# Reading a nanobody interface, side chain by side chain

Our target is a Patescibacteria protein annotated as containing a Plasmodium falciparum erythrocyte membrane protein-1 N-terminal segment domain: MSFFKNFLMKKLLKSKMKDIPEAEQEKMLNAIEKNPDFFQNIASEVQAKMKEGKDQMTATMEVMQKHQDELKKIMNN

Our starting binder is a nanobody: QVQLVETGGGLVQPGGSLRLSCTASGFTFSDYGMNWVRQAPGKGLEWLSRINRDGSTTKYADSVKGRFTISRDNAKNTLYLQMNSLQPDDTAVYFCARFTYIGDNIIDAFPSWGQGTQVTVSS

The two are predicted to dock like this:
């Protein structure tokens, strides 16, 4: 993920996180900016599960549970 | 400490109805979108429905659209799922879940789940 587009990407991502508090949105965006390879791998795994026929919500839940320990470390920094 | 407690499950005949409740504590319930998820015996998780923080927007999986209705009462910190026209394939443990949604990907650093409530549809 190119950092040079982070203002536009941040605004786009925030518009899609409207069901959580602003402070949580900023924390998530900061984690993505600081750990782009991790979140790219997450996205790739979700897309792979969707190609197997799983809906997006189910696929994401499974992948996030698989990586929960690493995600906890990233979000607590 | 985030806690979610599901109630209202039980045994019903095909075609019957149940209303599930989920009582939330340990967070500001009205600041979060909420979800219902189920797990049938021997199968993986299946997302069913989502409702935004003020209840103005709902979304449903095709498998339950038209039969299930998600709602919330923010004054009571409670999420609901009204289930009508239940069939044997709806037999599962039902969970309420707090997690978020980002476009084509869902990212929730700290997913919270209840213990679940069993729904069994059998004649």
């Amino acid at each position: 993920m190119s950092f040079f587009k982070n203002f536009l990407m941040k605004k786009l991502l925030k518009s899609k996180m409207k069901d959580i508090p602003e402070a949580e949105q900023e924390k998530m965006l900061n984690a993505i900016e600081k750990n782009p390879d991790f979140f790219q791998n997450i996205a790739s795994e979700v897309q792979a599960k969707m190609k197997e026929g799983k809906d997006q919500m189910t696929a994401t839940m499974e992948v996030m549970q698989k990586h929960q320990d690493e995600l906890k470390k990233i979000m607590n920094n | 400490q985030v806690q979610l407690v599901e109630t209202g499950g039980g045994l019903v005949q095909p075609g019957g109805s149940l209303r599930l409740s989920c009582t939330a504590s340990g967070f500001t319930f009205s600041d979060y979108g909420m979800n219902w998820v189920r797990q049938a015996p021997g199968k993986g998780l299946e997302w069913l429905s989502r409702i935004n923080r003020d209840g103005s927007t709902t979304k449903y999986a095709d498998s339950v659209k038209g039969r299930f209705t998600i709602s919330r009462d923010n004054a009571k910190n409670t999420l609901y799922l009204q289930m009508n026209s239940l069939q044997p394939d709806d037999t599962a443990v039902y969970f309420c879940a707090r997690f978020t949604y980002i476009g084509d990907n869902i990212i929730d650093a700290f997913p919270s789940w209840g213990q679940g409530t069993q729904v069994t549809v059998s004649s």

The site is mostly helical. The target offers nonpolar side chains such as M28, M57, M61, M64, L71 and M75, among polar ones such as E24, Q56, T60, Q68 and K72, together with a loop from M17 to P21.

Every structure and outcome here is computed rather than measured. Numbering is sequential along each chain and follows no antibody scheme. Replacements are always in the binder, whose binding loops are CDR1, CDR2 and CDR3, and each design is compared with its parent, the best design so far.

## 1. D104→I

Does D104→I make the association less stable? No, predicted stability is about the same. This CDR3 replacement trades a negative charge for a branched hydrocarbon, but neither version can be placed reliably on the target, so we have no contacts to interpret. We keep the parent.

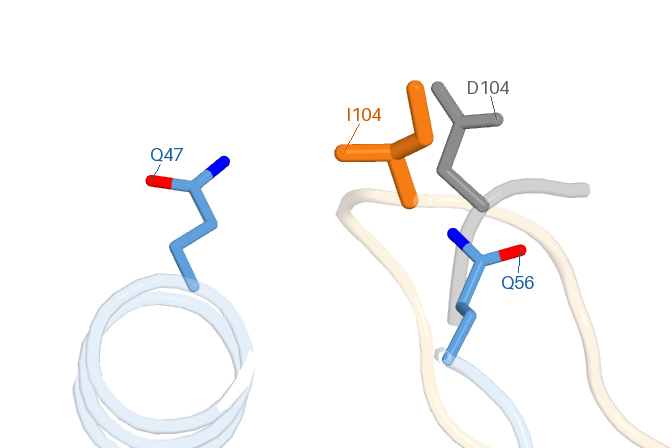
D104→I with target Q47 and Q56, showing the old side chain in gray, the new in orange and target residues in blue. Each close-up shows one of several predicted models, with close polar atoms joined by dashes; the discussion ignores those that don't recur across predictions.

## 2. D31→N and D108→G

What should we expect from D31→N with D108→G? Binding is likely comparable to the parent's. CDR1 and CDR3 each lose an acid, yet the binding arrangement remains uncertain. We keep neither replacement.

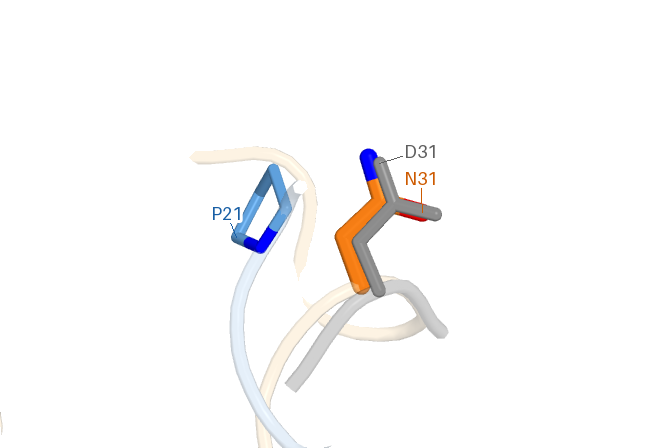
D31→N, shown with target P21.

## 3. G103→Y and D108→F

How does a design with G103→Y and D108→F compare in affinity? It is predicted to match the parent closely. This time CDR3 can be placed: F108 rests against target T60 and M64, while Y103 only grazes target K16 and Q56. A plausible contact need not bring an advantage, and the parent stays.

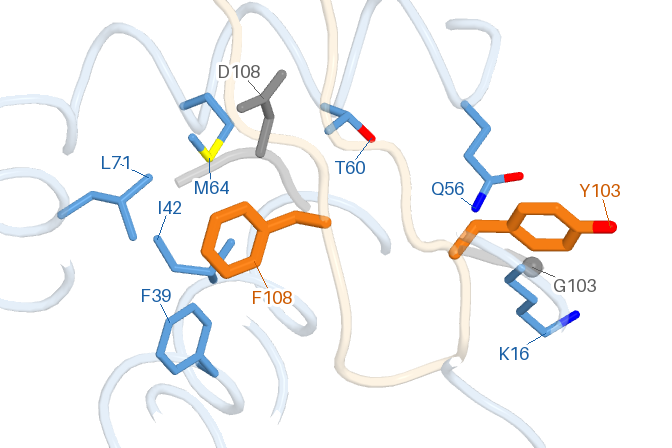
G103→Y and D108→F with target K16, Q56, T60 and M64, the old binder overlaid on the new pose.

## 4. A109→V

Is binding tighter, looser or the same with A109→V? About the same, as modelled. Valine adds a little nonpolar bulk to CDR3, but without a dependable placement we cannot say what it meets. Alanine stays.

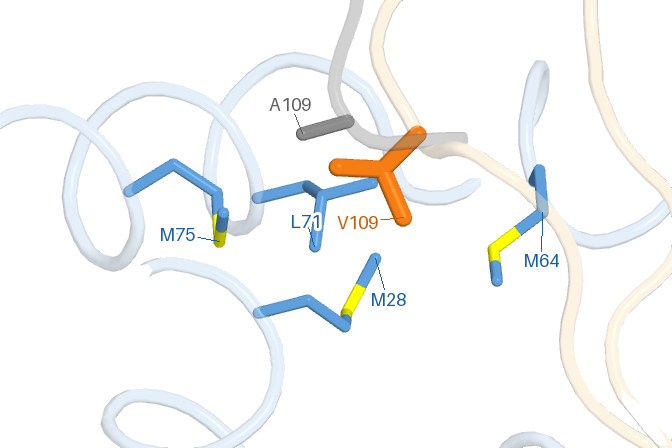
A109→V, shown with target M28, M64, L71 and M75.

## 5. Y32→N

Does Y32→N destabilize the association? Yes, it is predicted to become less stable. A small amide replaces an aromatic ring in CDR1. Lost packing surface may be the cost, though neither complex is defined well enough to show it. We retain tyrosine.

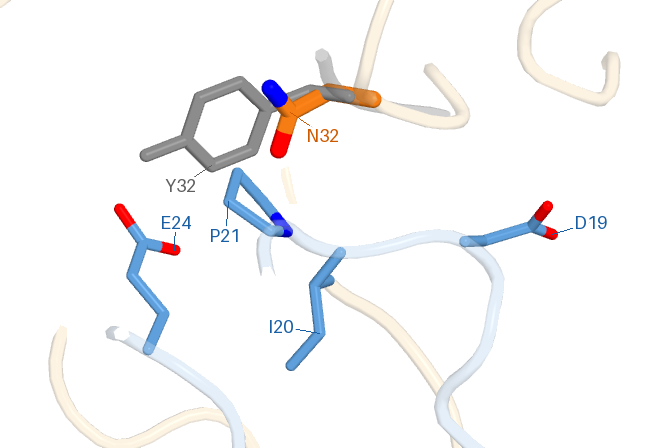
Y32→N, shown with target D19, I20, P21 and E24.

## 6. G33→Y and T100→S

What is the expected outcome of G33→Y with T100→S? Binding is likely impaired. CDR1 gains a ring where it had no side chain, and CDR3 loses a methyl group. With placement uncertain before and after, we cannot apportion the loss, and we drop both.

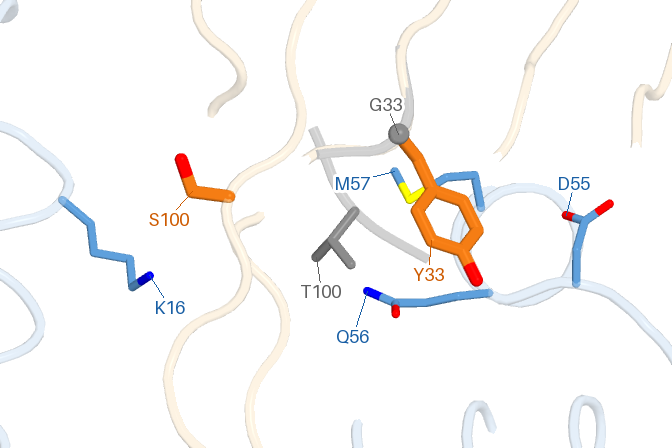
G33→Y and T100→S with target K16, D55, Q56 and M57, the old binder overlaid on the new pose.

## 7. N105→H

How does N105→H compare with the parent? Its computed affinity is much the same. The design has an interpretable placement, with the CDR3 histidine against target A43, but meeting that small side chain brings no evident benefit. Asparagine stays.

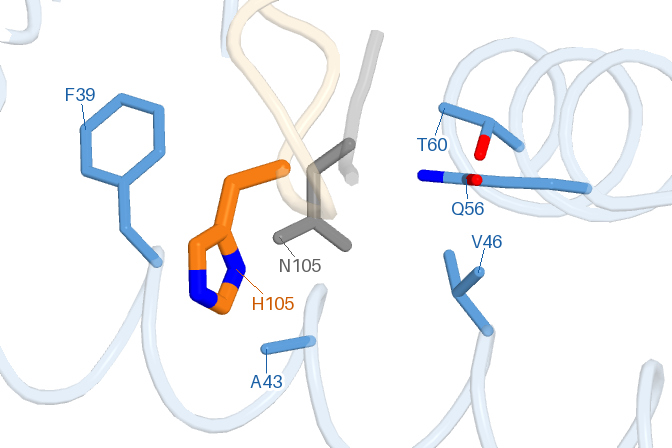
N105→H, shown with target F39, A43, V46, Q56 and T60.

## 8. Y101→T

What is your verdict on Y101→T: tighter, looser or the same? Tighter, by prediction. Unlike its parent, this design settles into a defined position, although T101 itself only brushes target K16, M17 and M57.

Such faint contact hardly explains the gain. Perhaps a small, polar residue lets CDR3 adopt a shape that presents its neighbours to the target. This design becomes the parent.

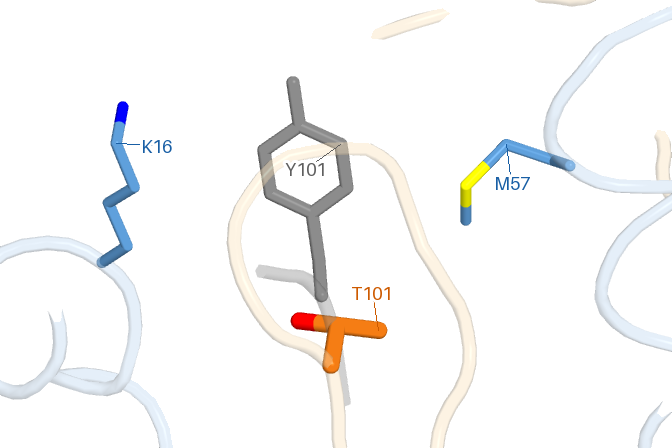
Y101→T, shown with target K16 and M57.

## 9. T100→L and A109→Q

Do T100→L and A109→Q make the complex less stable? Yes, predicted stability falls. In CDR3, L100 keeps threonine's contact with target I20 and reaches M28, while Q109 meets target L71, K72 and M75 as alanine did.

Elsewhere, binder R53 gains contact with target D19, but binder Y32 loses its hydrogen bond and packing with target E24. The added bulk may shift the binder, though we cannot blame either replacement alone. The parent stays.

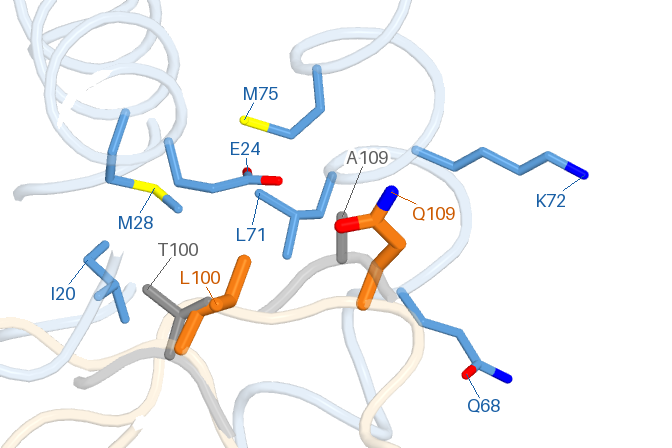
T100→L and A109→Q, shown with target I20, E24, M28, L71, K72 and M75.

## 10. A109→F

What should A109→F do to binding? It likely impairs it. The ring touches target L71 and M75 but gives up alanine's contact with target K72.

Binder R53, T101 and D104 gain contacts, while binder R50 loses its salt bridge to target D19 and binder I106 leaves target M57 and M61. A nonpolar ring suits these neighbours chemically, but making room for it appears to disturb the wider interface. We keep alanine.

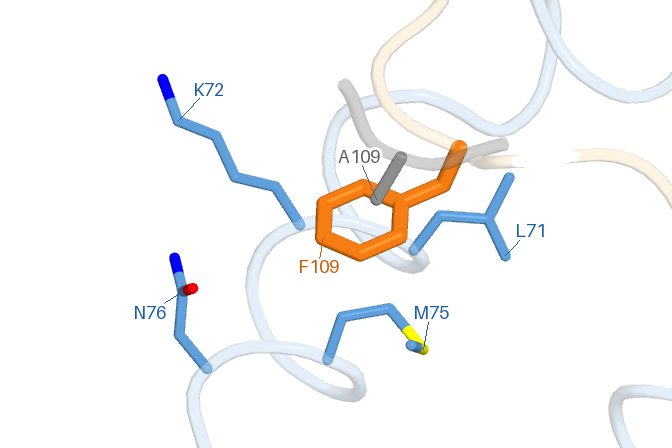
A109→F, shown with target L71, K72, M75 and N76.

## 11. A109→G

How does A109→G compare in affinity? It is predicted to fall far short of the parent. Alanine sits against target L71, K72 and M75, whereas with glycine the binder has no reliable placement. Removing the methyl group probably sacrifices packing and loosens the CDR3 backbone. Alanine stays.

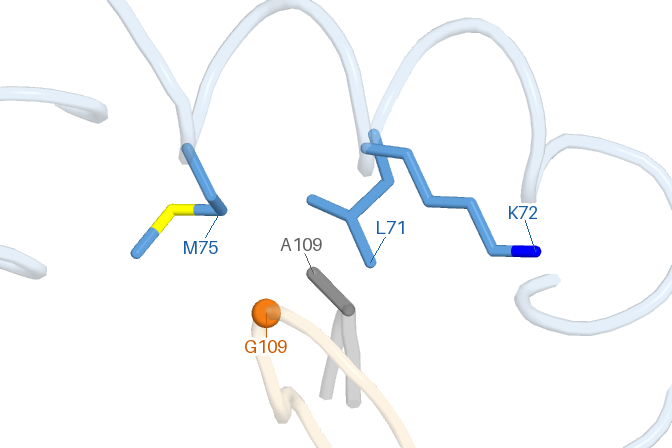
A109→G, shown with target L71, K72 and M75.

## 12. N105→G and A109→F

Is binding tighter, looser or unchanged with N105→G and A109→F? Far looser, as computed. In the parent, N105 hydrogen-bonds to target Q56 and T60, and A109 lies against target L71, K72 and M75. The new design cannot be positioned with confidence.

Since A109→F alone costs less, losing the asparagine appears to add damage, perhaps through missing hydrogen bonds and a floppier loop. We keep neither.

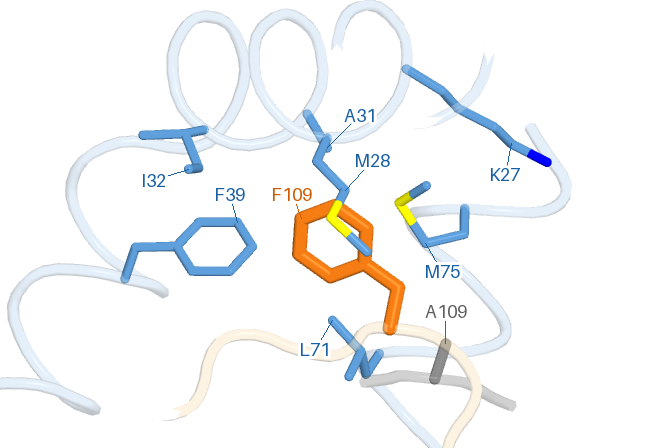
A109→F, shown with target residues including M28, I32, F39, L71 and M75.

## 13. T101→V

Does T101→V make the association less stable? Yes, much less stable in the prediction, and the defined placement disappears. Valine has nearly threonine's shape, with a methyl in place of the hydroxyl, so being smaller than tyrosine is not enough.

Threonine's glancing contacts with target K16, M17 and M57 do not explain this. Its hydroxyl may support the loop's conformation or favor exposure to water. We retain it.

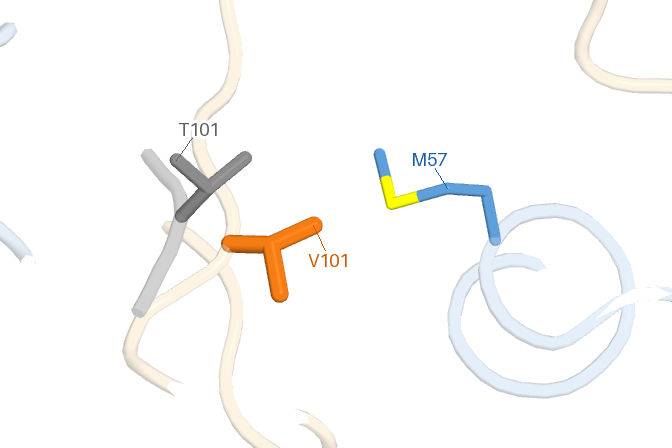
T101→V, shown with target M57.

## 14. F110→E

What do you expect of F110→E? Binding is likely improved. Phenylalanine at this CDR3 position lies against target K72, and glutamate preserves that packing while adding a salt bridge.

Lysine has a hydrocarbon stem and a positive tip, and engaging both plausibly explains the gain. This design, which also carries T101, becomes the parent.

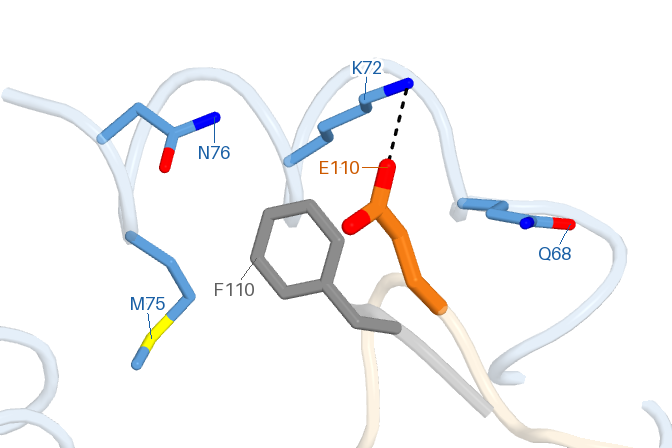
F110→E, shown with target Q68, K72, M75 and N76.

## 15. N52→S and I106→P

How does N52→S with I106→P compare in affinity? It is predicted to outperform the parent. In CDR2, position 52 scarcely reaches target D19 with either side chain. In CDR3, proline keeps isoleucine's packing against target M57, T60 and M61, but the backbone hydrogen bond to T60 goes.

Packing also shifts: binder W47, R53 and D104 gain target M61, D19 and M57 respectively, while binder N105 and W113 stop packing against target T60 and M61. Proline may stiffen the loop in a useful shape, but we cannot separate its effect from serine's. Both enter the new parent.

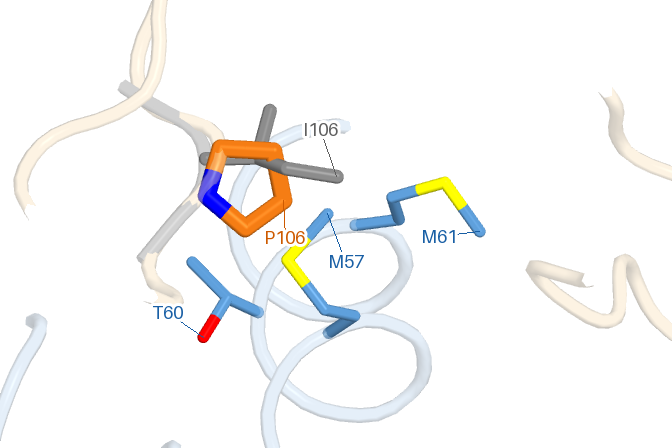
I106→P, shown with target M57, T60 and M61.

## 16. N105→T and P111→S

Tighter, looser or the same for N105→T with P111→S? Far looser, by prediction. T105 still hydrogen-bonds to target Q56 but merely rests against target T60, where asparagine made a hydrogen bond. S111 lacks proline's steady contact with target Q68.

Binder A109 also loses its backbone hydrogen bond to target Q68. Binder I102 moves from target M28 to K16, and binder E110 trades packing against target K72 for a salt bridge to K27. CDR3 seems to rearrange, and either replacement could be responsible. The parent stays.

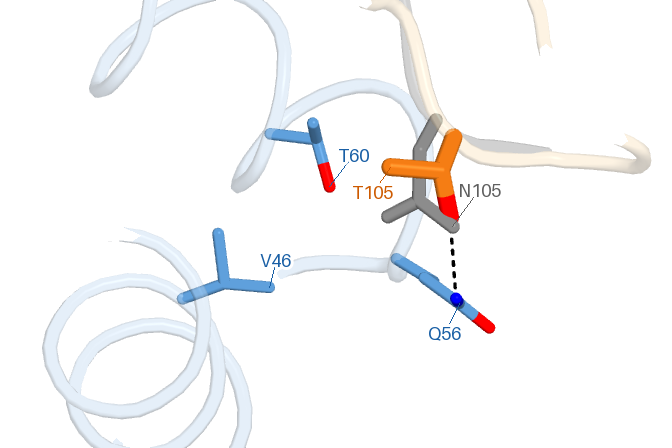
N105→T, shown with target V46, Q56 and T60.

## 17. Y32→F

Does Y32→F destabilize the complex? Yes, modelled stability drops. The CDR1 ring still lies against target I20, P21 and E24, but without a hydroxyl it loses the hydrogen bond to E24. Because the packing survives, that bond is the likely difference. We keep tyrosine.

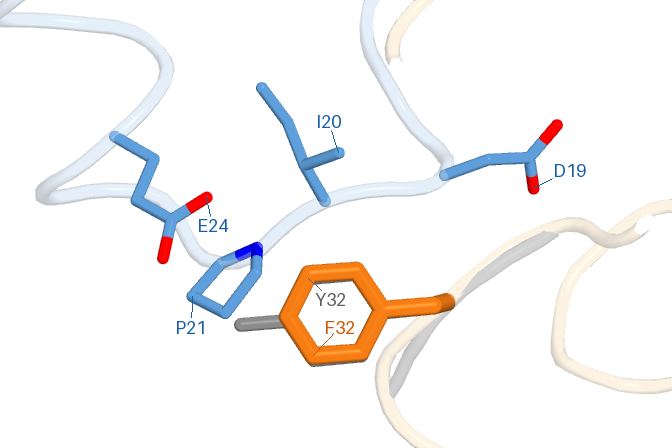
Y32→F, shown with target D19, I20, P21 and E24.

## 18. D31→F

What binding should we expect with D31→F? It is likely comparable to the parent's. Acid and aromatic ring both lean on target P21, which suggests that this CDR1 contact asks little of side-chain chemistry. Aspartate stays.

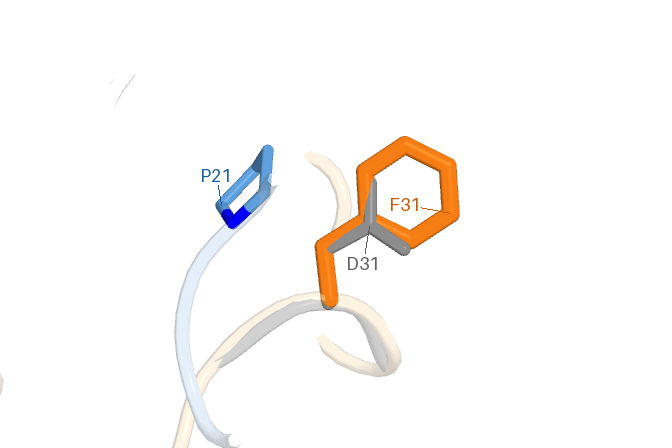
D31→F, shown with target P21.

## 19. I102→E

How does I102→E compare with the parent? Its predicted affinity falls far short. Isoleucine in CDR3 nestles against target M17 and M28, whereas glutamate lies against target K16 and brings its negative charge near target D19.

Binder I107 and D108 gain methionine contacts, but binder Y32 loses its hold on target E24, and binder G103 loses its backbone hydrogen bond with target K16. Lost nonpolar packing and charge repulsion probably act together. We retain isoleucine.

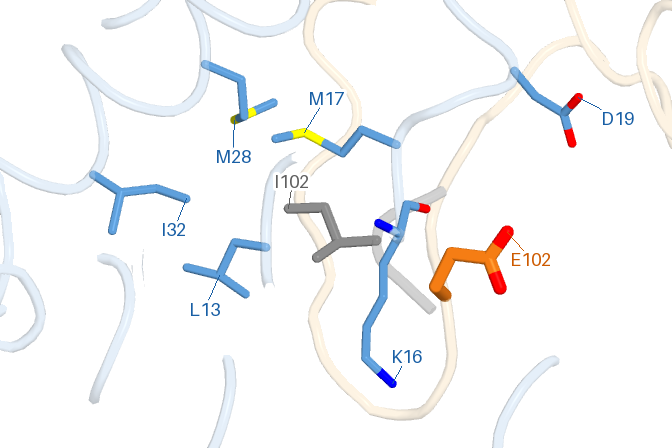
I102→E, shown with target residues including K16, M17, D19 and M28.

## The resulting nanobody

Design 15 is the best overall, carrying N52→S, Y101→T, I106→P and F110→E. Its predicted binding is far better than the start's, with moderate confidence in the modelled interface.

Its sequence is: QVQLVETGGGLVQPGGSLRLSCTASGFTFSDYGMNWVRQAPGKGLEWLSRISRDGSTTKYADSVKGRFTISRDNAKNTLYLQMNSLQPDDTAVYFCARFTTIGDNPIDAEPSWGQGTQVTVSS

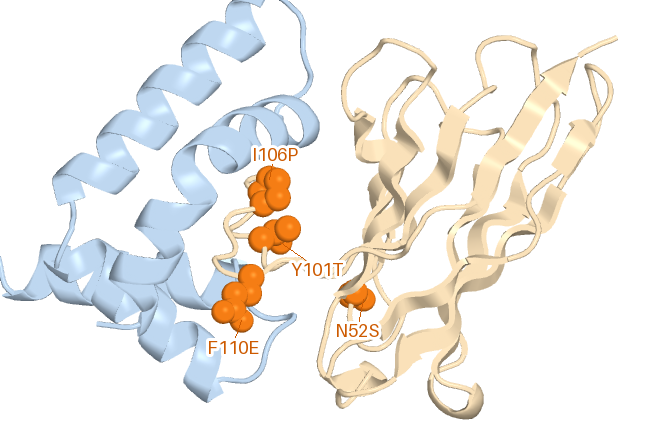
The whole final complex, with the target pale blue, the binder pale orange and side chains that differ from the start as orange spheres.

## What does this target want from a binder?

The predictions favor a CDR3 that covers the target's methionines with nonpolar side chains. Binder I102 meets target M17 and M28, binder I107 meets target M28 and M64, and binder F99 and P106 meet target M57 and M61, helped by framework V37 and W47. Proline at 106 is supported only in combination with serine at 52.

Around that patch, they favor specific polar partners: binder Y32 for target E24, binder R50 for target D19, and binder N105 for target Q56 and T60. Glutamate is preferred to phenylalanine at binder position 110, beside target K72, although the final model shows packing there without a clear salt bridge.

They also favor threonine at binder position 101, despite its scant contact, and alanine at 109, while position 31 is tolerant. They argue against tyrosine or valine at 101, an acid at 102, losing the tyrosine hydroxyl at 32, replacing N105 and P111 together and, once the binder is seated, glycine or a bulky ring at 109.